Biochemist: The target is a DUF2808 domain-containing protein from Cyanophyceae: MKIPFLPLKQTESLSKLALMAILAFDASVSLAGQFPDGSIFFERSPTLVNFSATFQSVRTWGVKYYLTIALPPSLGAPLGKVTIQQQPNIQTIAFLGDQTFAFLGDRNQRGEKLTLKSTTFNPNTQTITVIFDPPVPPGNTVSIGLKPVRNPDYGGVYQFGITAYPPGENSPGLYLGVGRLAIYEAGDRW

The starting design is a 64-residue minibinder: DFYYYRDGDEIYVPFYDQDGRQYAIDLEDLEEIPPDRDYYQYDRDGRNPTYYTYDEFIDLLRRL

Modelled complex:
Amino acid sequence: MKIPFLPLKQTESLSKLALMAILAFDASVSLAGQFPDGSIFFERSPTLVNFSATFQSVRTWGVKYYLTIALPPSLGAPLGKVTIQQQPNIQTIAFLGDQTFAFLGDRNQRGEKLTLKSTTFNPNTQTITVIFDPPVPPGNTVSIGLKPVRNPDYGGVYQFGITAYPPGENSPGLYLGVGRLAIYEAGDRW
Amino acid sequence: DFYYYRDGDEIYVPFYDQDGRQYAIDLEDLEEIPPDRDYYQYDRDGRNPTYYTYDEFIDLLRRL
Repeated sequence: MKIPFLPLKQTESLSKLALMAILAFDASVSLAGQFPDGSIFFERSPTLVNFSATFQSVRTWGVKYYLTIALPPSLGAPLGKVTIQQQPNIQTIAFLGDQTFAFLGDRNQRGEKLTLKSTTFNPNTQTITVIFDPPVPPGNTVSIGLKPVRNPDYGGVYQFGITAYPPGENSPGLYLGVGRLAIYEAGDRW
Repeated sequence: DFYYYRDGDEIYVPFYDQDGRQYAIDLEDLEEIPPDRDYYQYDRDGRNPTYYTYDEFIDLLRRL
């Protein structure tokens, strides 16, 4: 009793064609970057590329601080929010939060200016919060311009923790590291 | 002589107001310069100030 039967070969060919069509439709439903509860996460880390000031002397007005974040093509979710928090220091830096701005690219090759849904500064937590709307797609470079009221009174290295979030109020953030800013006294030259 | 710094496409001008506040303003931000005071800039050696009225200073910056 056995069965070397090839009538299934024709059925297998048709099944393979139907399976390929079905798999093609099913493959379009992949939900990368999402937990089972619907919250969103990054599949790859954004990268803090640069953090710098336009002028580094103490007590200087009109200064801007720039940070640049690279969003890899494989990020798995768009960028929804960034927080910039000064680390503990004997001196805090105040920011004009409503004057925060952003653009695609970096300072040397500025692209499109981004629309920000919200830009706030909380002096109690020393945190600037930037919310993008629309969220920024993977594969872009994003720069954020911060407007301090002025540079601090004393020279030193000022540190800012940078966290990126996908869209959604409950989506977890990813800590990118520390932006460091050296500020010099007038007499700190060689 | 009047001087400025260039970083790529950005131009920064360091100067002081009459109260001794130091500024370093990007030319795209000329609106941030208070119109109610006069300004001065030291030479590159930090020794000799050159004084400008607000109108003189803004006119100078607009020519950059």

How does it sit?

Structural biologist: All structures here are computed, and every verdict on binding is a prediction rather than a measurement. The binder's third strand runs along a target loop, with Gln22 and Ala24 making backbone hydrogen bonds to target Trp61. Binder Tyr5, Pro14 and Ala24 rest against target Phe55. Nearby, acidic binder residues pair with target Lys64, Arg107, Arg110 and Lys147.

Biochemist: Can the A24I mutant out-bind the starting design?

Structural biologist: No, it is predicted to tie. Binder Ile24 keeps alanine's contacts and adds target Thr60, while binder Asp29 gains a salt bridge to target Lys147. But binder Tyr5 and Pro14 leave target Phe55, and Asp7 loses target Arg107, so the changes may cancel. The start remains the baseline.

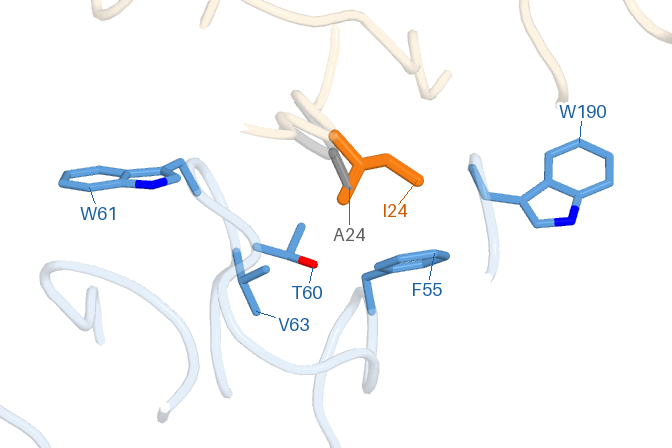
A24I near target Phe55, Thr60 and Trp61, with the old side chain gray, the new one orange and target residues blue. Here and below, any dashes link polar atoms that lie close in one sampled model; the discussion ignores those that don't recur across predictions.

Biochemist: I wonder whether E10Q+R21Y+Q22N+E32A makes a weaker binder.

Structural biologist: Yes, a far weaker one by prediction, with no reliable docking position. The binder's Glu10 and Glu32 supplied salt bridges, while Arg21 and Gln22 held target Trp61. Removing acids opposite a basic surface may hurt, but no single edit can be blamed.

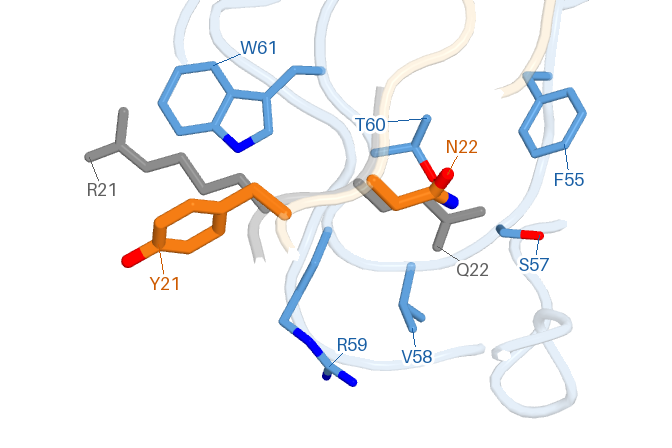
Q22N and R21Y near target Arg59, Thr60 and Trp61.

Biochemist: Does Y23W weaken the interaction?

Structural biologist: No, the modelled interaction tightens. In the third strand, binder Tyr23 lay against target Trp61; tryptophan covers Gly62 as well, although binder Pro14 slips off target Phe55. Glycine leaves backbone exposed, which probably suits the broader ring. This becomes the baseline.

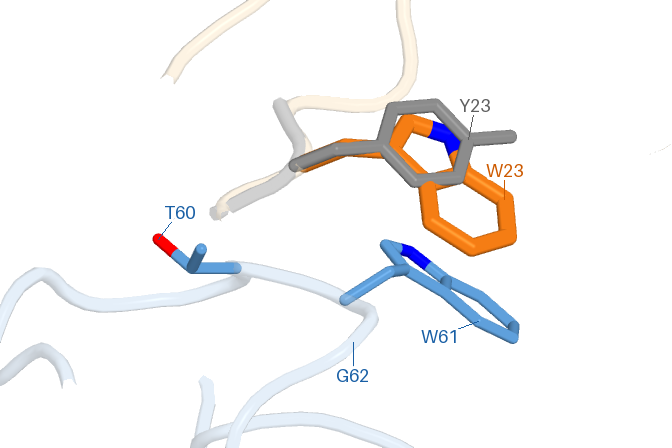
Y23W beside target Trp61 and Gly62.

Biochemist: Say what Y12M+R21L+I25R+D26R does to the interaction.

Structural biologist: It loosens it greatly in the prediction, leaving the binder's placement uncertain. Methionine cannot replace binder Tyr12's hydrogen bond to target Arg107, and arginine at 26 reverses the charge that paired with target Lys64. Either could matter, as could the accompanying edits.

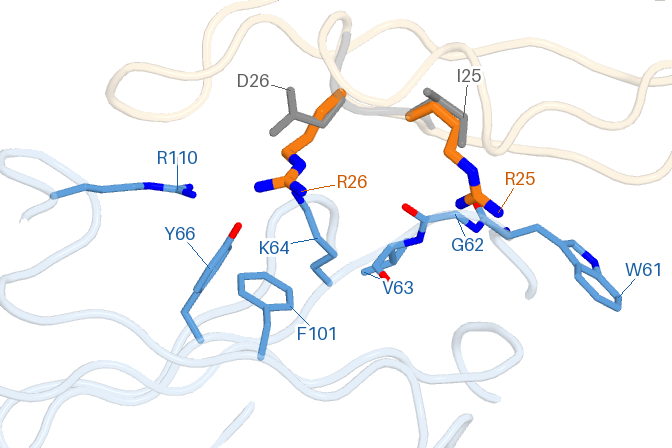
D26R and I25R, laid onto the earlier design's pose, near target Gly62, Lys64 and Arg110.

Biochemist: Does Q22H bring about stronger binding than the baseline's?

Structural biologist: Yes, stronger binding is predicted. Binder His22 preserves glutamine's backbone bond to target Trp61 and adds a hydrogen bond to Thr60, plausibly securing this end of the strand. The edit is carried forward.

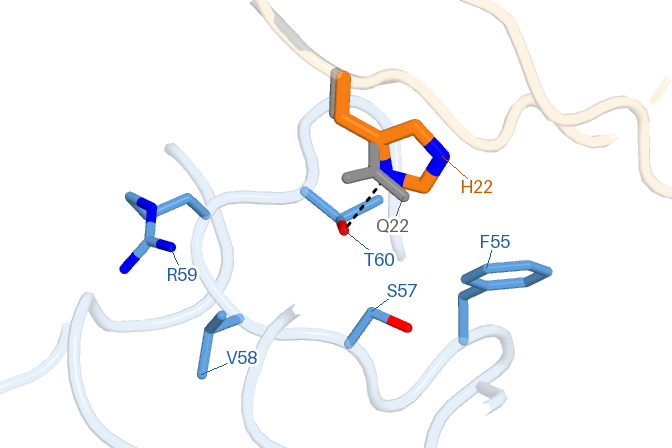
Q22H near target Arg59 and Thr60.

Biochemist: Can Y5K+E10Q out-bind the baseline?

Structural biologist: No, it is expected to fall short. In the first strand, binder Tyr5 lay against target Phe55 and Trp190, which lysine only grazes. In the second, neutral Gln10 gives up the salt bridges to target Arg107 and Arg110. Either loss could be responsible.

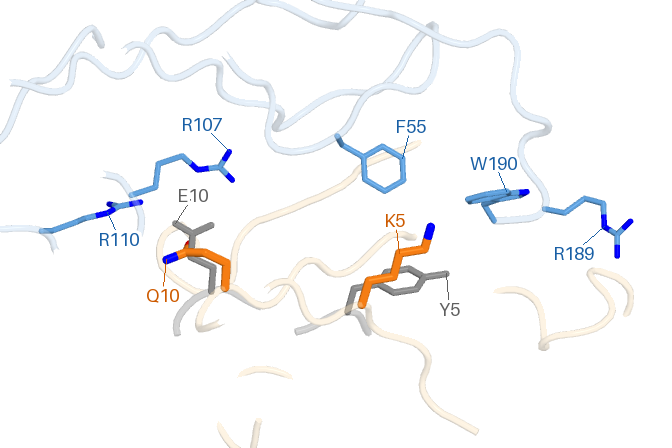
E10Q and Y5K with target Phe55, Arg107, Arg110 and Trp190.

Biochemist: Might A24M+E28D make a weaker binder?

Structural biologist: Not weaker, just equivalent in the model, so the baseline stands. Binder Met24 reaches beyond target Phe55 to Trp190, while the shorter Asp28, in a binder loop, loses glutamate's salt bridges to target Lys64 and Arg110. These may offset each other, or both may matter little.

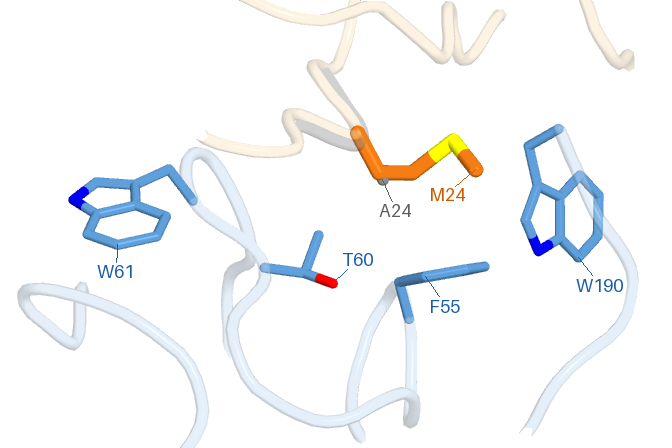
A24M among target Phe55, Trp61 and Trp190.

Biochemist: Does E10D+E28M weaken the interaction?

Structural biologist: Yes, it is predicted to. Binder Asp10 still pairs with target Arg107 and Arg110, and Asp7 regains Arg107, but Met28 merely brushes the basic residues that glutamate held. The lost charge or the shorter reach at 10 could be the cause; the contacts don't settle it.

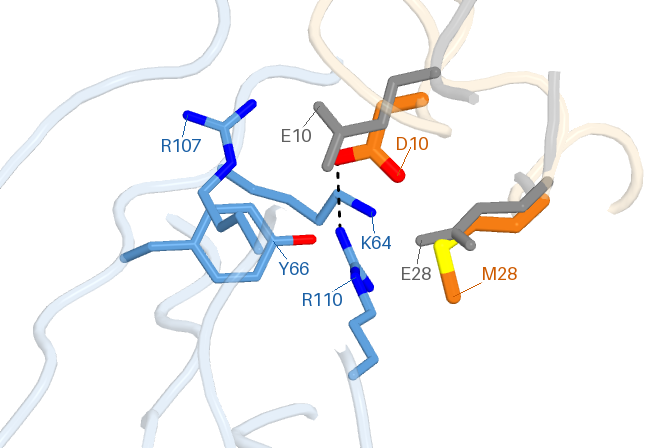
E28M and E10D near target Lys64, Tyr66, Arg107 and Arg110.

Biochemist: What does E10K do to the interaction?

Structural biologist: It loosens the computed interaction sharply. Where binder Glu10 bridged target Arg107 and Arg110, lysine sets a positive charge beside Arg110. Binder Asp26 and Glu28 also lose target Lys64, though Glu32 picks it up. Repulsion probably unsettles the whole charged patch.

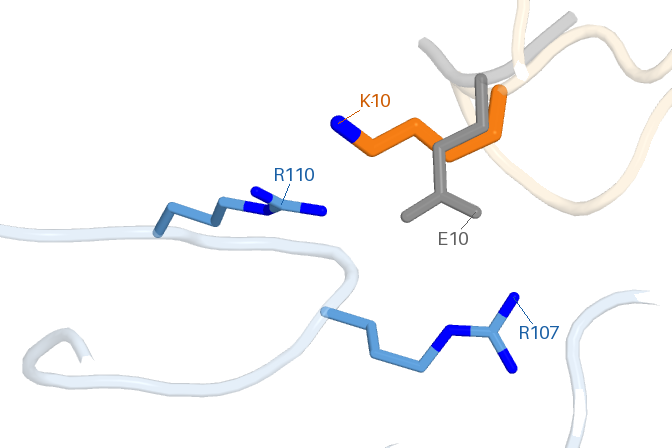
E10K facing target Arg107 and Arg110.

Biochemist: Does E10D+A24Q+D26S+D29N strengthen binding?

Structural biologist: No, predicted binding weakens greatly. Binder Gln24 keeps alanine's contacts, but Ser26 and Asn29 cannot form salt bridges with target Lys64, and Glu28 lets go of it too. This time binder Asp10 has no lasting contact, suggesting that the acids help hold one another in place.

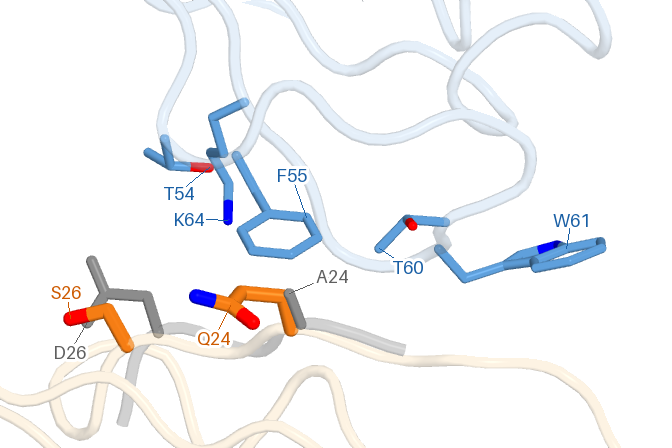
A24Q and D26S near target Phe55, Trp61 and Lys64.

Biochemist: Can E28K+E32D out-bind the baseline?

Structural biologist: No, the prediction is a tie, and the baseline stays. Binder Asp32 keeps glutamate's salt bridge to target Lys147. Lys28 trades its position's salt bridges for a like charge near target Arg110, so this loop position seems much more forgiving than position 10.

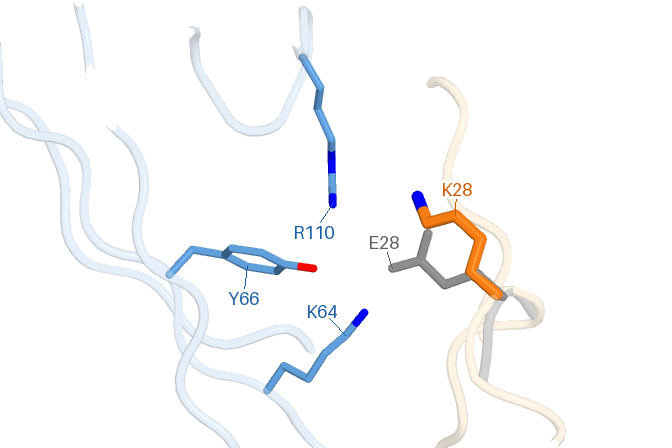
E28K near target Lys64, Tyr66 and Arg110.

Biochemist: I wonder whether D26W makes a weaker binder.

Structural biologist: Yes, the model has it weaker. Binder Trp26 abandons target Lys64, settling against Thr54 and Phe55 and hydrogen bonding to Thr54's backbone. Binder Tyr12 shifts from Thr54 to Phe55, and both it and Glu10 lose target Arg107. The bulky ring apparently disrupts more than it adds.

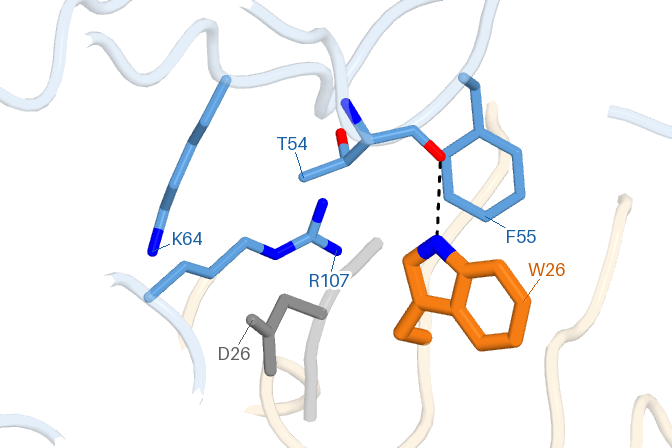
D26W among target Thr54, Phe55, Lys64 and Arg107.

Biochemist: Does R6E+D9N+A24I+E32D weaken the interaction?

Structural biologist: No, it is predicted to tighten, and this mutant becomes the baseline. Binder positions 6 and 9 make no lasting target contact before or after, and Asp32 retains target Lys147. Ile24 adds packing against target Thr60, while binder His22 loses its hydrogen bond there. A24I alone tied earlier, and the contacts don't explain the gain.

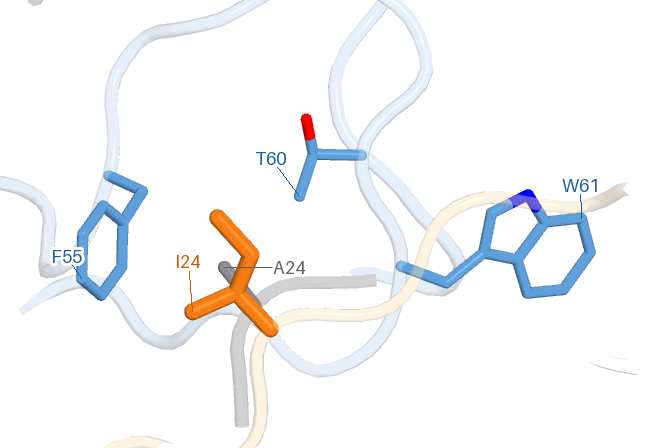
A24I beside target Phe55, Thr60 and Trp61.

Biochemist: Say what W23Y+E28D does to the interaction.

Structural biologist: It loosens the modelled interaction. Binder Tyr23 keeps target Trp61 but no longer covers Gly62, and Asp28 loses target Lys64 and Arg110. Since tryptophan helped on its own and E28D appeared in a tie, I suspect the smaller ring, though this pair doesn't isolate it.

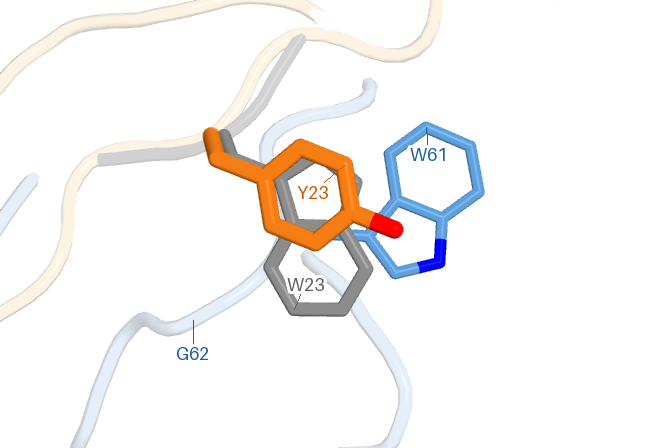
W23Y beside target Trp61 and Gly62.

Biochemist: Does H22P+I24Y bring about stronger binding?

Structural biologist: Yes, predicted binding strengthens, and both edits are kept. The backbone bonds to target Trp61 survive; proline can still accept one through its carbonyl. Binder Tyr24 keeps target Phe55 and exchanges Thr60 for Thr54 and Trp190, which binder Pro22 and Tyr16 now also touch. Enclosing that tryptophan with rings probably helps, but the edits share the credit.

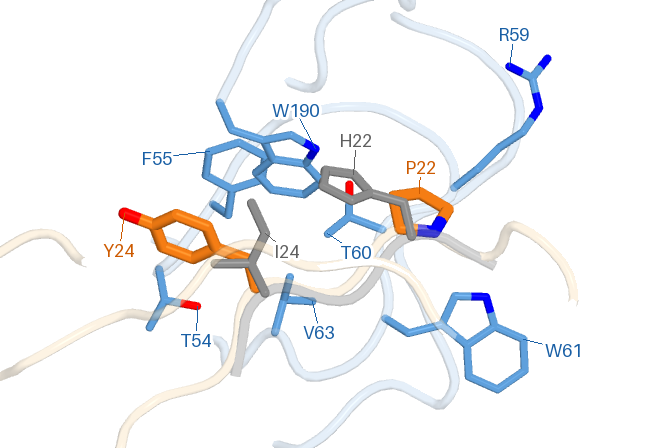
I24Y and H22P among target Thr54, Phe55, Trp61 and Trp190.

Biochemist: Which design is best overall?

Structural biologist: That one, with a confidently modelled interface and far stronger predicted binding than the start. It carries R6E+D9N+Q22P+Y23W+A24Y+E32D: DFYYYEDGNEIYVPFYDQDGRPWYIDLEDLEDIPPDRDYYQYDRDGRNPTYYTYDEFIDLLRRL

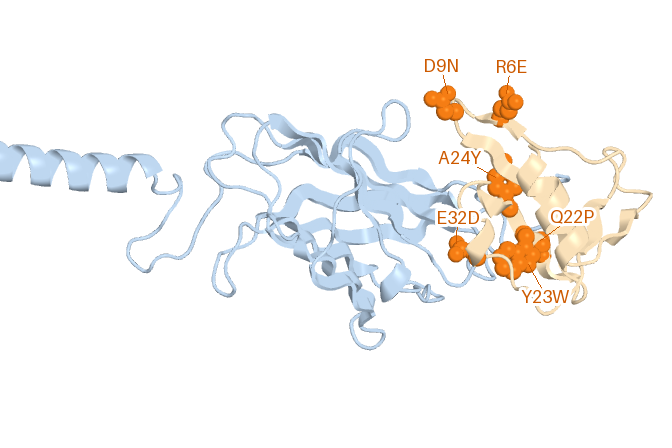
The final complex, with the target pale blue, the binder pale orange and side chains that differ from the start as orange spheres.

Biochemist: So what does this target want from a binder?

Structural biologist: The predictions favor a strand whose positions 22 and 24 bond to the backbone of target Trp61, with tryptophan at 23 covering Trp61 and Gly62. They favor Pro22 and Tyr24 as a pair, joining binder Tyr5, Pro14 and Tyr16 around target Trp190, with Tyr24 also against Thr54 and Phe55.

On the basic patch, they favor binder Glu10 facing target Arg107 and Arg110, supported by Tyr12's hydrogen bond, and Asp26 facing target Lys64. Binder Asp29 and an acid at 32 complete the pairing with target Lys64 and Lys147, while position 28 appears more tolerant. They disfavor a positive charge at 10, a bulky ring at 26, and removing several acids at once.